# Reshaping an antibody against a Niameybacter nucleotidyltransferase domain

An arginine marks this binding site, sitting on a helix with a glutamate about one turn before it and an aspartate about one turn after. A second helical stretch and a couple of loop residues complete the surface. The target was a nucleotidyltransferase domain-containing protein from Niameybacter, possibly just one domain of it, and the binder was an antibody Fv.

The target sequence: MINLPQRFVKDIHSVIDILSTNIEHHLVEIILFGSCARGELKTGSDIDLLIITDKPIDTHEERGRIRDLVDLYNVDLVFYTQEVFEASTSLFVKNIKRDGISLWKEGKRCEAI

The starting antibody: VH: EVQLVESGGGLVQPGGSLRLSCAASGFTFIRYLIHWVRQAPGKGLEWVGLIDPQHSKTIYDPKFQDRATISADNSKNTAYLQMNSLRAEDTAVYYCARLDGDKSHYWGQGTLVTVSS VL: DIQMTQSPSSLSASVGDRVTITCRASRDIDDDLNWYQQKPGKAPKVLIYYADDLAEGVPSRFSGSGSGTDYTLTISSLQPEDFATYYCLQYDDKLLTFGQGTKVEIK

Computed backbone of the complex, before any changes:
């Protein structure tokens, strides 16, 4: 269980609502990463979310609309397909697999925050 | 078949208030930002603010921050703009719009607000 | 706040002319820029989104280009129905900003 300021928790919940409403059944998982996930919160820390989908969001239009909605909430998004995420050997993905906190998976919010 | 229809314009005295409505149809209202944009006679377009109807999150141009309130009634698929302390320079056609990075943008026809003594 | 400087403020051209309209942002806006056409008494209509993507139903004589701070709308062969005012809009920030507009008059 990660202890975050209430304003961050509210923004994360709003973004999860946006993503689950707009991506629907293609959404696989939402993972908190970065300084928030490591408990290294500072003034000005970013909320970083990795969004795993079962296929690419395939139109520039859909990504643009979702990005515009989320931008209101001071949250940075990174998109991976499940295939790319599971196959990756990058340091970025290794760190997320080590430190990341699942917030939503398989149609359900996780109680990590 | 997406439609946005503004209403509530008219003549208002200086110092008065107005409440404009933006009735939406043909799309899932809570999935889209609703923007308010105005245009004074003979002038350019001016962005007023937006709402995320799902969470009632609003952003305003600082010029309007202290006298505008944008809200939504999701049961009616309607967004609202409340403006207070009106002045002559607030005379404009007011539009609501979906302005996202969507290649099919939608604007209402606008509603005229005239602020005159 | 991001300022958008649109030029020219107006122009006159003949049918068939190539017309260019520019917008300059006060900082890099990462191609988060749309172009709109507005005819008298009508609501604006999108022409170009994401700097260079043609909106649905818009004639191919319209095109967008540019990056960073400098963006251009081009009409390759001006038609009589292109008499209108044109606006750019940036949306890279939470605060959206329109350019001041360019009125295109046909001789």
């Amino acid at each position: 269980m990660i202890n975050l300021p209430q304003r961050f928790v509210k923004d994360i919940h709003s973004v999860i609502d946006i993503l689950s409403t707009n991506i629907e059944h293609h959404l696989v998982e939402i993972i908190l990463f970065g300084s928030c996930a490591r408990g290294e919160l500072k003034t000005g820390s970013d909320i970083d979310l990795l969004i795993i989908t079962d296929k690419p969001i395939d139109t520039h239009e859909e990504r643009g609309r979702i990005r515009d909605l989320v931008d209101l909430y001071n949250v940075d998004l990174v998109f991976y397909t499940q295939e790319v995420f599971e196959a990756s050997t990058s340091l970025f993905v290794k760190n997320i697999k080590r430190d990341g906190i699942s917030l939503w998976k398989e149609g359900k919010r996780c109680e990590a925050i | 078949e997406v439609q946005l229809v503004e209403s509530g314009g008219g003549l208002v005295q200086p110092g008065g208030s107005l409440r404009l409505s933006c009735a939406a149809s043909g799309f899932t209202f809570i999935r889209y930002l609703i923007h308010w944009v105005r245009q004074a006679p003979g002038k350019g377009l001016e962005w007023v603010g937006l709402i995320d109807p799902q969470h009632s999150k609003t952003i305003y141009d600082p010029k309007f921050q202290d006298r505008a309130t944008i809200s939504a009634d999701n049961s009616k698929n309607t967004a609202y703009l409340q403006m207070n302390s009106l002045r002559a320079e607030d005379t404009a056609v007011y539009y609501c719009a979906r302005l996202d990075g969507d290649k099919s943008h939608y604007w209402g026809q606008g509603t005229l607000v005239t602020v005159s003594s | 706040d991001i300022q958008m400087t649109q030029s020219p403020s107006s122009l006159s051209a003949s049918v068939g002319d190539r017309v260019t309209i520019t917008c300059r942002a006060s900082r890099d806006i990462d191609d988060d820029l749309n172009w709109y056409q507005q005819k008298p008494g009508k609501a604006p209509k999108v022409l170009i989104y994401y700097a260079d993507d043609l909106a649905e139903g818009v004639p191919s004589r319209f095109s967008g280009s540019g990056s960073g701070t400098d963006y251009t709308l081009t009409i390759s062969s001006l038609q009589p129905e292109d008499f209108a005012t044109y606006y750019c809009l940036q949306y890279d920030d939470k605060l959206l900003t329109f350019g001041q507009g360019t009125k295109v008059e046909i001789k």

Every structure and every change in binding described here was predicted, not measured. The prefixes H: and L: mark the antibody's heavy and light chains, and residues without a prefix belong to the target. Numbering runs sequentially along each chain and follows no antibody scheme.

In the starting model, the heavy chain's first binding loop, CDR-H1, met that arginine, Arg65. CDR-H2 spanned Ser14, Asp17, Ile18, Leu72 and Tyr73, while CDR-H3 lay by Glu61 and Asp68. The light chain reached His60, Arg67 and Asn74, among others. A script chose the substitutions, and each variant was built on and compared with the best design so far, called the working design.

1. Taken as a set, H:Arg31Ser, H:Lys57Ile and H:Asp102Arg gave a variant predicted to bind far less tightly than the starting antibody. H:Arg31 in CDR-H1 had formed a salt bridge with Glu24 and hydrogen bonds with Thr21 and Arg65. H:Lys57 in CDR-H2 had rested against Leu72 and Tyr73, and H:Asp102 in CDR-H3 had sat close to the like-charged Glu61. The variant could not be placed reliably on the target. Serine cannot form a salt bridge, which may have mattered, but no single substitution could be blamed.

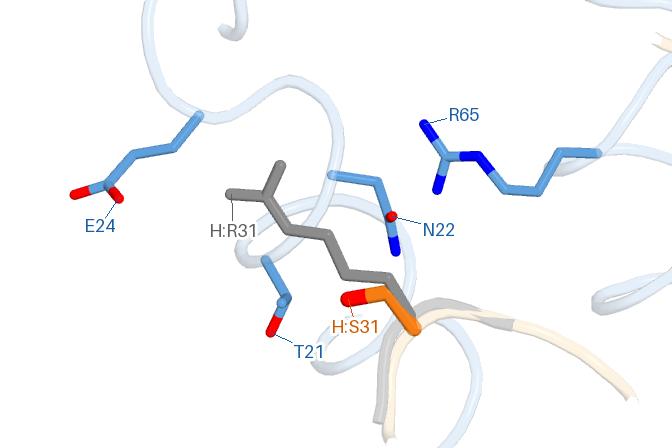
H:Arg31Ser beside Thr21, Asn22, Glu24 and Arg65, with the old side chain in gray, the new one in orange and the target's residues in blue. These views use one predicted model apiece and draw its polar contacts as dashes; the text counts only contacts that most of the models share.

2. The short version for L:Tyr91Gln: likely no change in binding. This CDR-L3 tyrosine had only grazed Arg67 and Asp68, and glutamine made no lasting contact. Nearby, L:Lys94 lost its contact with Leu72. The aromatic ring apparently contributed little, and the starting antibody remained the working design.

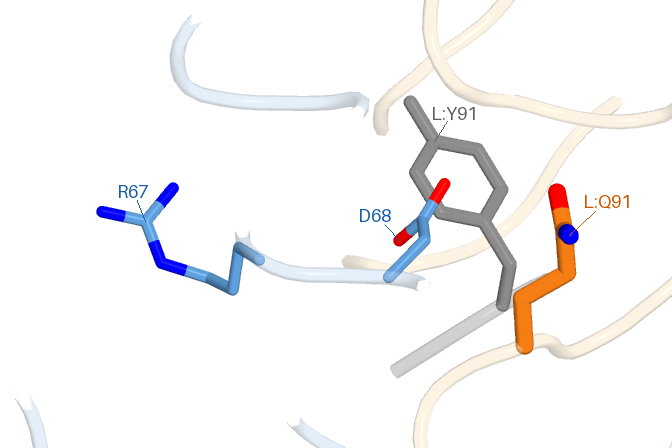
L:Tyr91Gln near Arg67 and Asp68.

3. H:Asp52Ser on the target: a probable improvement in binding. The CDR-H2 aspartate had hydrogen-bonded to Tyr73, whereas serine just brushed Leu69 and Leu72. Elsewhere, H:Gln54 settled against Ile18 and H:Arg31 shifted its packing from Thr21 to Asn22, while H:Asp100 left Arg65 and L:Asp32 lost its salt bridge with Arg67. Holding a charge beside leucines carries a cost in shed water, and the hydrogen bond may not have repaid it. This variant became the working design.

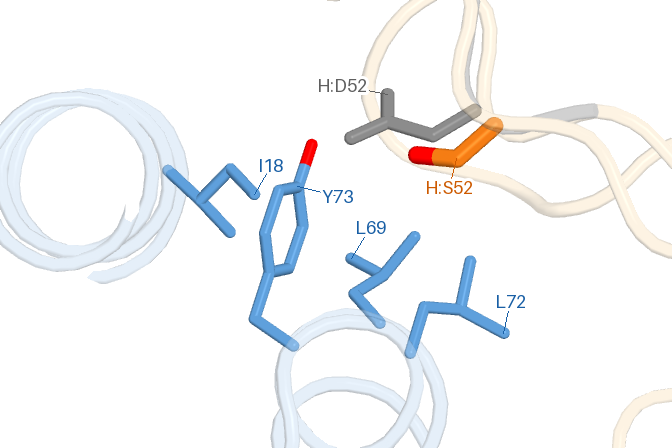
H:Asp52Ser with Ile18, Leu69, Leu72 and Tyr73.

4. Here's what H:Gln54Val, H:Lys103His and L:Lys94Tyr did to this binder: they lowered its predicted affinity sharply. H:Gln54 in CDR-H2 had touched Ile18 and hydrogen-bonded to Thr21. H:Lys103 in CDR-H3 had lain against Glu61, and L:Lys94 in CDR-L3 had contacted Leu72 and hydrogen-bonded to Asn74. No trustworthy complex emerged. Valine's side chain cannot hydrogen-bond, and histidine is a less dependable partner for an acid than lysine, but these possible causes were not separated.

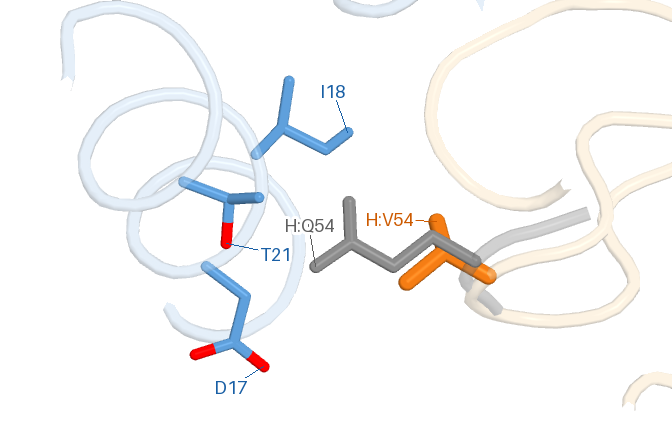
H:Gln54Val near Asp17, Ile18 and Thr21.

5. With H:Ser52Pro and L:Tyr49Phe, the antibody was expected to bind much less tightly than the working design. Both original residues had made only glancing contact, the serine with Leu69 and Leu72, and the framework tyrosine with Glu61. The variant's position on the target was uncertain, and losing such light contacts hardly explained that. Proline restricts the backbone and removes its amide hydrogen, so it may have distorted CDR-H2.

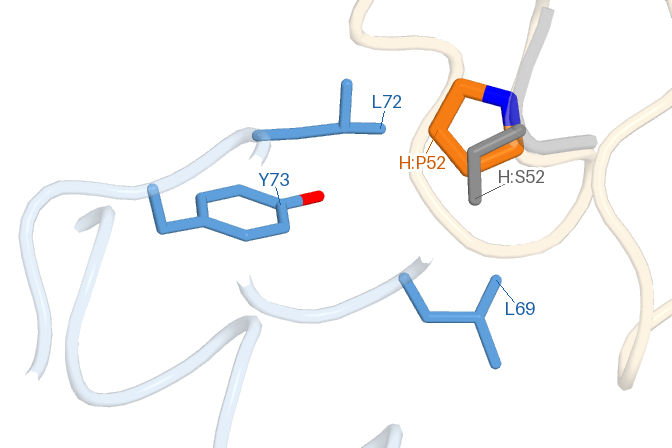
H:Ser52Pro beside Leu69, Leu72 and Tyr73.

6. The short version for H:Arg31Lys with H:Gly101His: likely better binding. Lysine kept the salt bridge with Glu24 and the backbone hydrogen bond to Arg65. It gave up arginine's hydrogen bond to the Thr21 backbone, but lay against both Thr21 and Asn22 and no longer crowded the positive charge of Arg65. In CDR-H3, the glycine had by now no stable contact, while histidine reached Gly64 and Asp68 and hydrogen-bonded to the latter. H:Leu33, meanwhile, lost touch with Asp68. Less repulsion and a better-filled interface could each have helped, and both substitutions were carried forward.

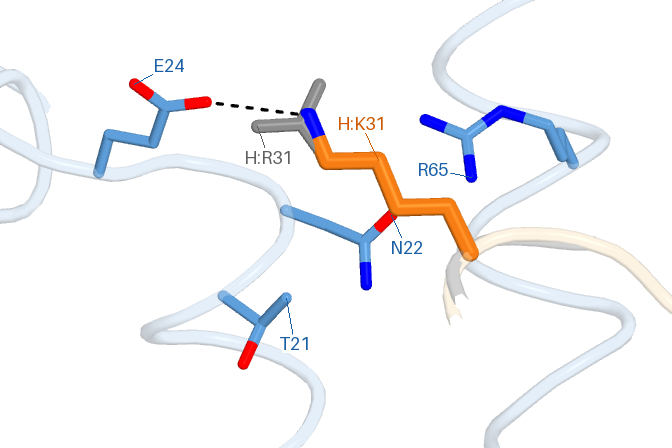
H:Arg31Lys with Thr21, Asn22, Glu24 and Arg65.

7. H:Leu33Tyr and H:His55Arg on the target: a probable severe impairment of binding. H:Leu33 in CDR-H1 had rested on Leu69. H:His55 in CDR-H2 had fitted against Ser14, Asp17 and Ile18, with a hydrogen bond to Asp17. Both replacements were larger, so crowding was plausible at either position, but there was no dependable structure in which to check. Neither was kept.

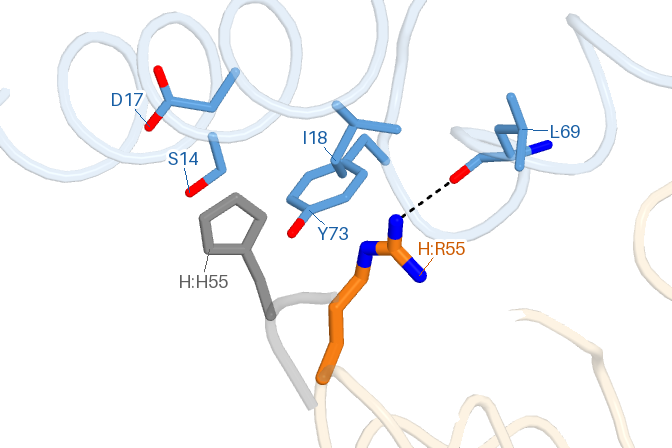
H:His55Arg near Ser14, Asp17, Ile18, Leu69 and Tyr73.

8. Here's what H:Lys31Asn and H:Asp102Ala did to this binder: they lowered its computed affinity. Asparagine retained the backbone hydrogen bond to Arg65 but lost lysine's contacts with Thr21, Asn22 and Glu24. Alanine scarcely reached Glu61, which the aspartate had pressed against. H:His55 also left Ile18, while H:Leu33 regained Asp68. Removing an acid from beside Glu61 would ordinarily seem harmless, so the lost salt bridge was the likelier cause, though this pair could not prove it.

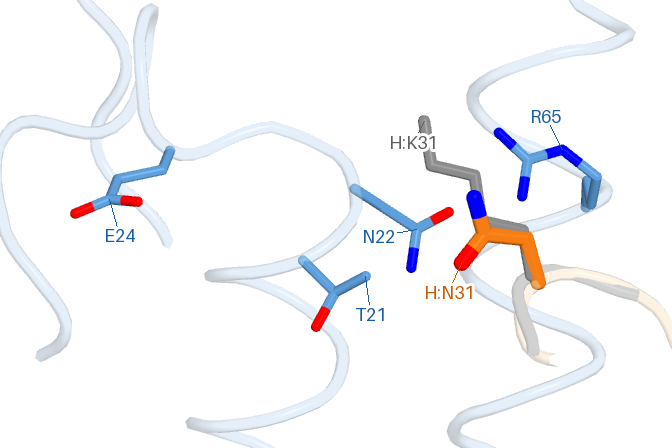
H:Lys31Asn beside Thr21, Asn22, Glu24 and Arg65.

9. Taken alone, L:Tyr49Asn gave a variant predicted to bind about as tightly as the working design. The framework tyrosine was by now hydrogen-bonded to Glu61, and the shorter asparagine made no persistent contact. That bond seemed dispensable, perhaps because water could replace it. This also hinted that proline had been the larger problem in variant 5. The working design kept its tyrosine.

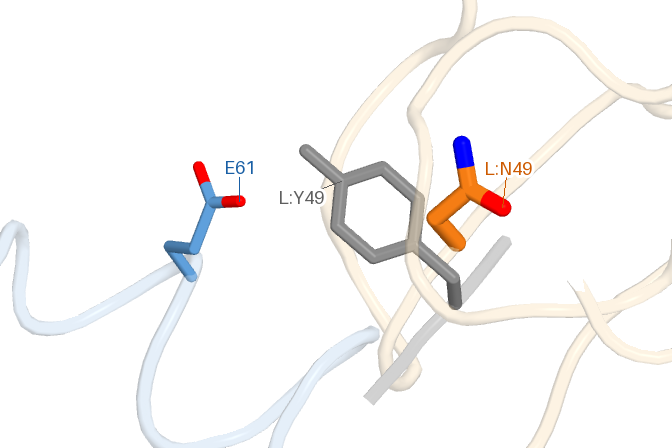
L:Tyr49Asn near Glu61.

10. The short version for H:Lys31Tyr: likely worse binding. Tyrosine still lay against Thr21, but the Asn22 contact, the Glu24 salt bridge and the backbone hydrogen bond to Arg65 all disappeared. H:Gln54 and H:His55 both came away from Ile18. Gains elsewhere, including bonds from H:His101 and L:Asp32 to Arg67, did not compensate. A neutral ring was apparently a poor substitute for a flexible side chain with a positive tip.

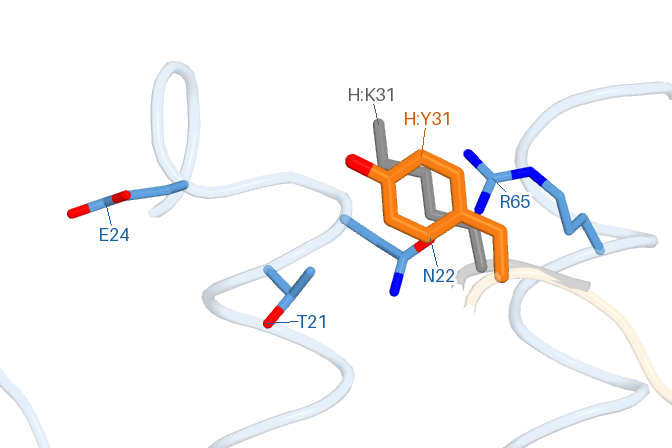
H:Lys31Tyr with Thr21, Asn22, Glu24 and Arg65.

11. H:Tyr32Ala on the target: a probable large loss of binding. This CDR-H1 tyrosine had lain against Arg65, and alanine held no steady contact at all. The antibody shifted on the target. H:Lys31 lost Thr21 and Glu24, and H:Leu33 moved from Leu69 to Asp68, while H:Ser52 and H:His55 came to rest on Leu72. Aromatic rings pair well with arginine, and this one probably held the neighboring residues in register too.

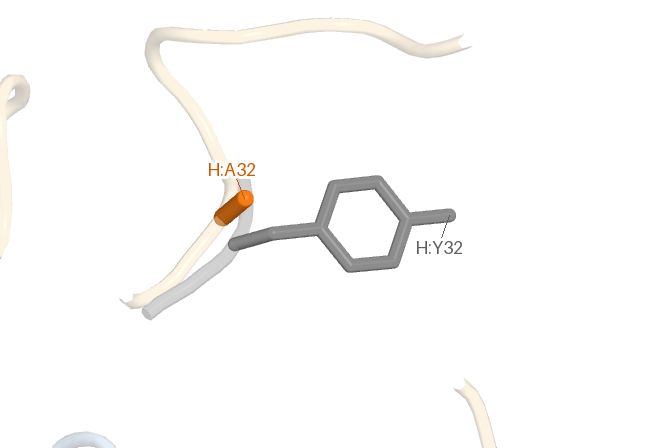
H:Tyr32Ala, with the old binder laid onto the new pose and no target residue close enough to be drawn.

12. Here's what H:Ser52Asp and H:His101Ser did to this binder: they reduced its predicted affinity. Aspartate restored the hydrogen bond to Tyr73, and L:Asp32 recovered its salt bridge with Arg67. Serine at H:101 touched Gly64 and hydrogen-bonded to Asp68 through both side chain and backbone, but lacked histidine's packing against that residue. H:Gln54 lost Ile18, and H:His55 loosened against Asp17. The result agreed with variant 3 in disfavoring aspartate at H:52, although losing the histidine ring may have contributed. Extra polar bonds had not made a better design.

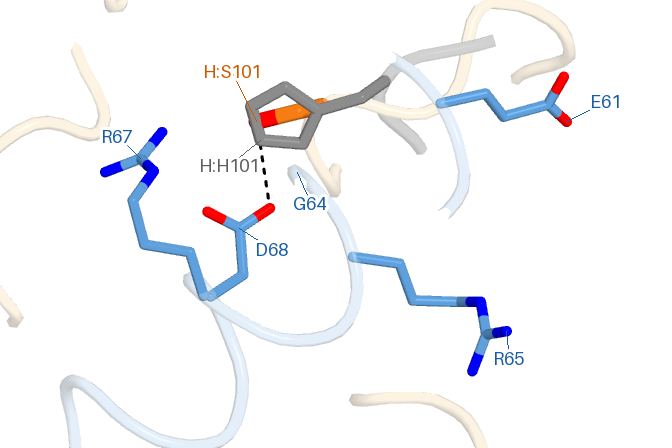
H:His101Ser among Glu61, Gly64, Arg65, Arg67 and Asp68.

13. Taken together, H:Tyr32Leu, H:Ile59Leu and L:Tyr50Trp were expected to weaken binding relative to the working design. Leucine at H:59 in CDR-H2 sat more firmly on Leu72, and tryptophan in CDR-L2 covered His60 and Glu61, where tyrosine had only skimmed His60. Leucine at H:32, however, left Arg65 and just grazed Leu69. H:Lys31 lost its backbone bond to Arg65, and H:Asp100 came close to the like-charged Asp68. Given variant 11, the missing tyrosine at H:32 was the leading suspect.

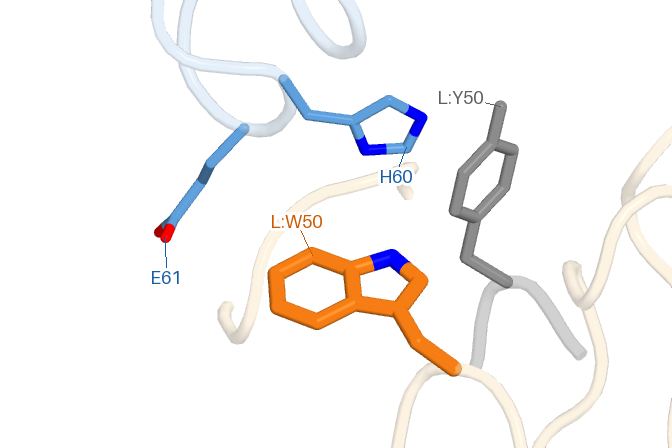
L:Tyr50Trp beside His60 and Glu61.

14. The short version for H:His55Arg, this time on its own: likely much worse binding. Histidine had nestled against Ser14, Asp17 and Ile18 and hydrogen-bonded to Asp17, whereas the arginine variant found no convincing position on the target. A positive charge beside an aspartate looks attractive, but this spot probably suited a compact ring better than a long side chain. This substitution alone could have accounted for variant 7, leaving H:Leu33Tyr unresolved.

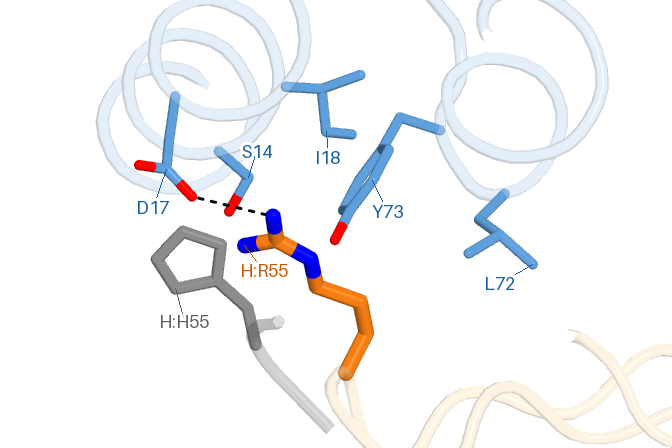
H:His55Arg with Ser14, Asp17, Ile18, Leu72 and Tyr73.

15. H:Leu33Ala, H:Asp100Ala and L:Asp32Glu on the target: a probable gain in binding. Alanine at H:33 touched Asp68 where leucine had touched Leu69. H:Ser52 now packed against Leu69 and Leu72 and hydrogen-bonded to the Leu69 backbone, though H:Leu50 lost Leu72. In CDR-H3, H:Ala100 lightly met Asp68, replacing an aspartate with no stable contact. Neither acid at L:32, in CDR-L1, engaged the target steadily. The smaller H:33 may have let CDR-H2 approach the helix, and removing a negative charge near Asp68 may have helped as well. All three entered the working design, with the credit undivided.

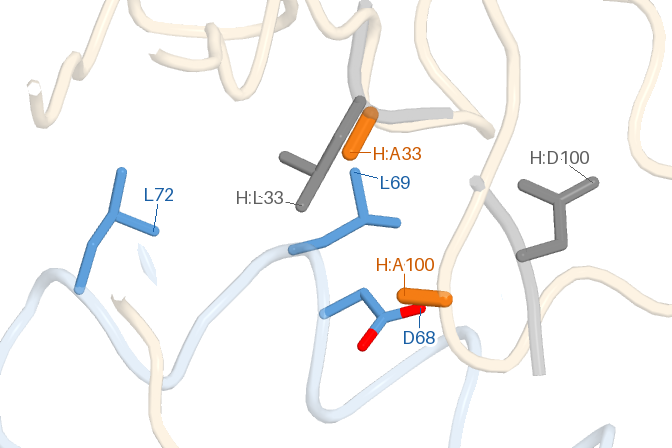
H:Leu33Ala and H:Asp100Ala near Asp68, Leu69 and Leu72.

16. Here's what H:Lys31Asn did to this binder by itself: it cut the modelled affinity steeply. Asparagine kept the backbone bond to Arg65, stayed against Asn22 and even hydrogen-bonded to it, but it lost Thr21 and the Glu24 salt bridge. H:His101 also lost a backbone bond to Asp68, while H:Leu50 regained Leu72. Together with variants 8 and 10, this suggested that H:31 needed both reach and positive charge.

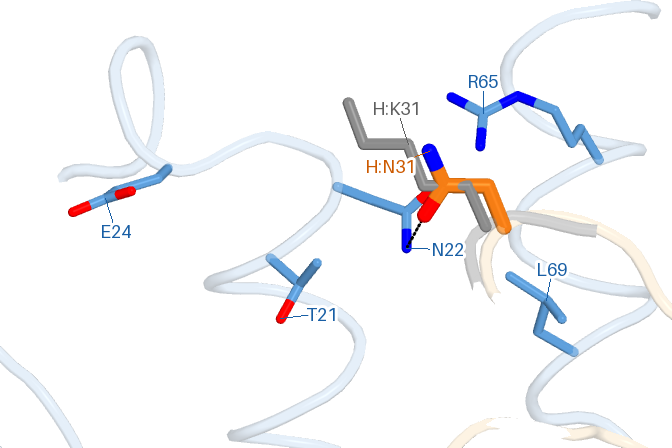
H:Lys31Asn with Thr21, Asn22, Glu24, Arg65 and Leu69.

The best design overall was variant 15, carrying H:Arg31Lys, H:Leu33Ala, H:Asp52Ser, H:Asp100Ala, H:Gly101His and L:Asp32Glu. It was predicted to bind far better than the starting antibody, and its interface was modelled with confidence.

The final sequence: VH: EVQLVESGGGLVQPGGSLRLSCAASGFTFIKYAIHWVRQAPGKGLEWVGLISPQHSKTIYDPKFQDRATISADNSKNTAYLQMNSLRAEDTAVYYCARLAHDKSHYWGQGTLVTVSS VL: DIQMTQSPSSLSASVGDRVTITCRASRDIDDELNWYQQKPGKAPKVLIYYADDLAEGVPSRFSGSGSGTDYTLTISSLQPEDFATYYCLQYDDKLLTFGQGTKVEIK

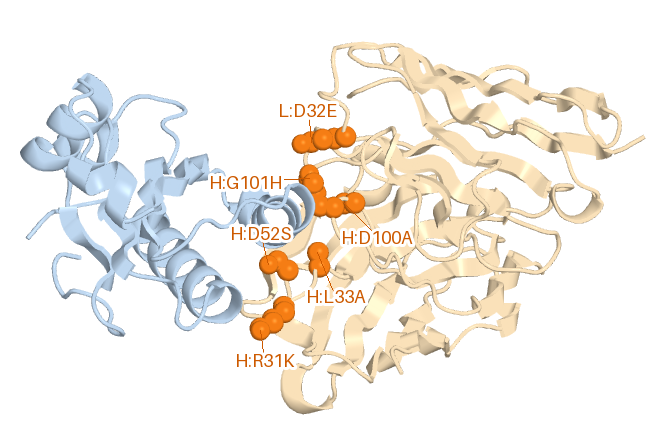
The whole final complex, with the target in pale blue, the binder in pale orange and the side chains that differ from the start as orange spheres.

For this target, the predictions favored an interface carried mainly by the heavy chain. Its best-supported features were a long, positive side chain at H:31 reaching Glu24, tyrosine at H:32 against Arg65, histidine at H:55 beside Asp17, and a small, neutral serine at H:52 by Leu69 and Leu72. Histidine at H:101 against Gly64 and Asp68, and alanines at H:33 and H:100, were favored only in combination with other changes. H:Gln54 at Thr21, H:Lys57 at Asp11, Leu72 and Tyr73, H:Lys103 at Glu61 and L:Lys94 at Asn74 supported the final interface, but were never tested singly. L:Tyr49 and L:Tyr91 each tolerated a polar replacement.

The predictions argued against neutral residues at H:31, loss of the ring at H:32, arginine at H:55, and aspartate or, less certainly, proline at H:52. Overall, they favored positive charges within reach of the target's acids, an aromatic ring on its arginine, and small, uncharged side chains where the loops came closest to the helix.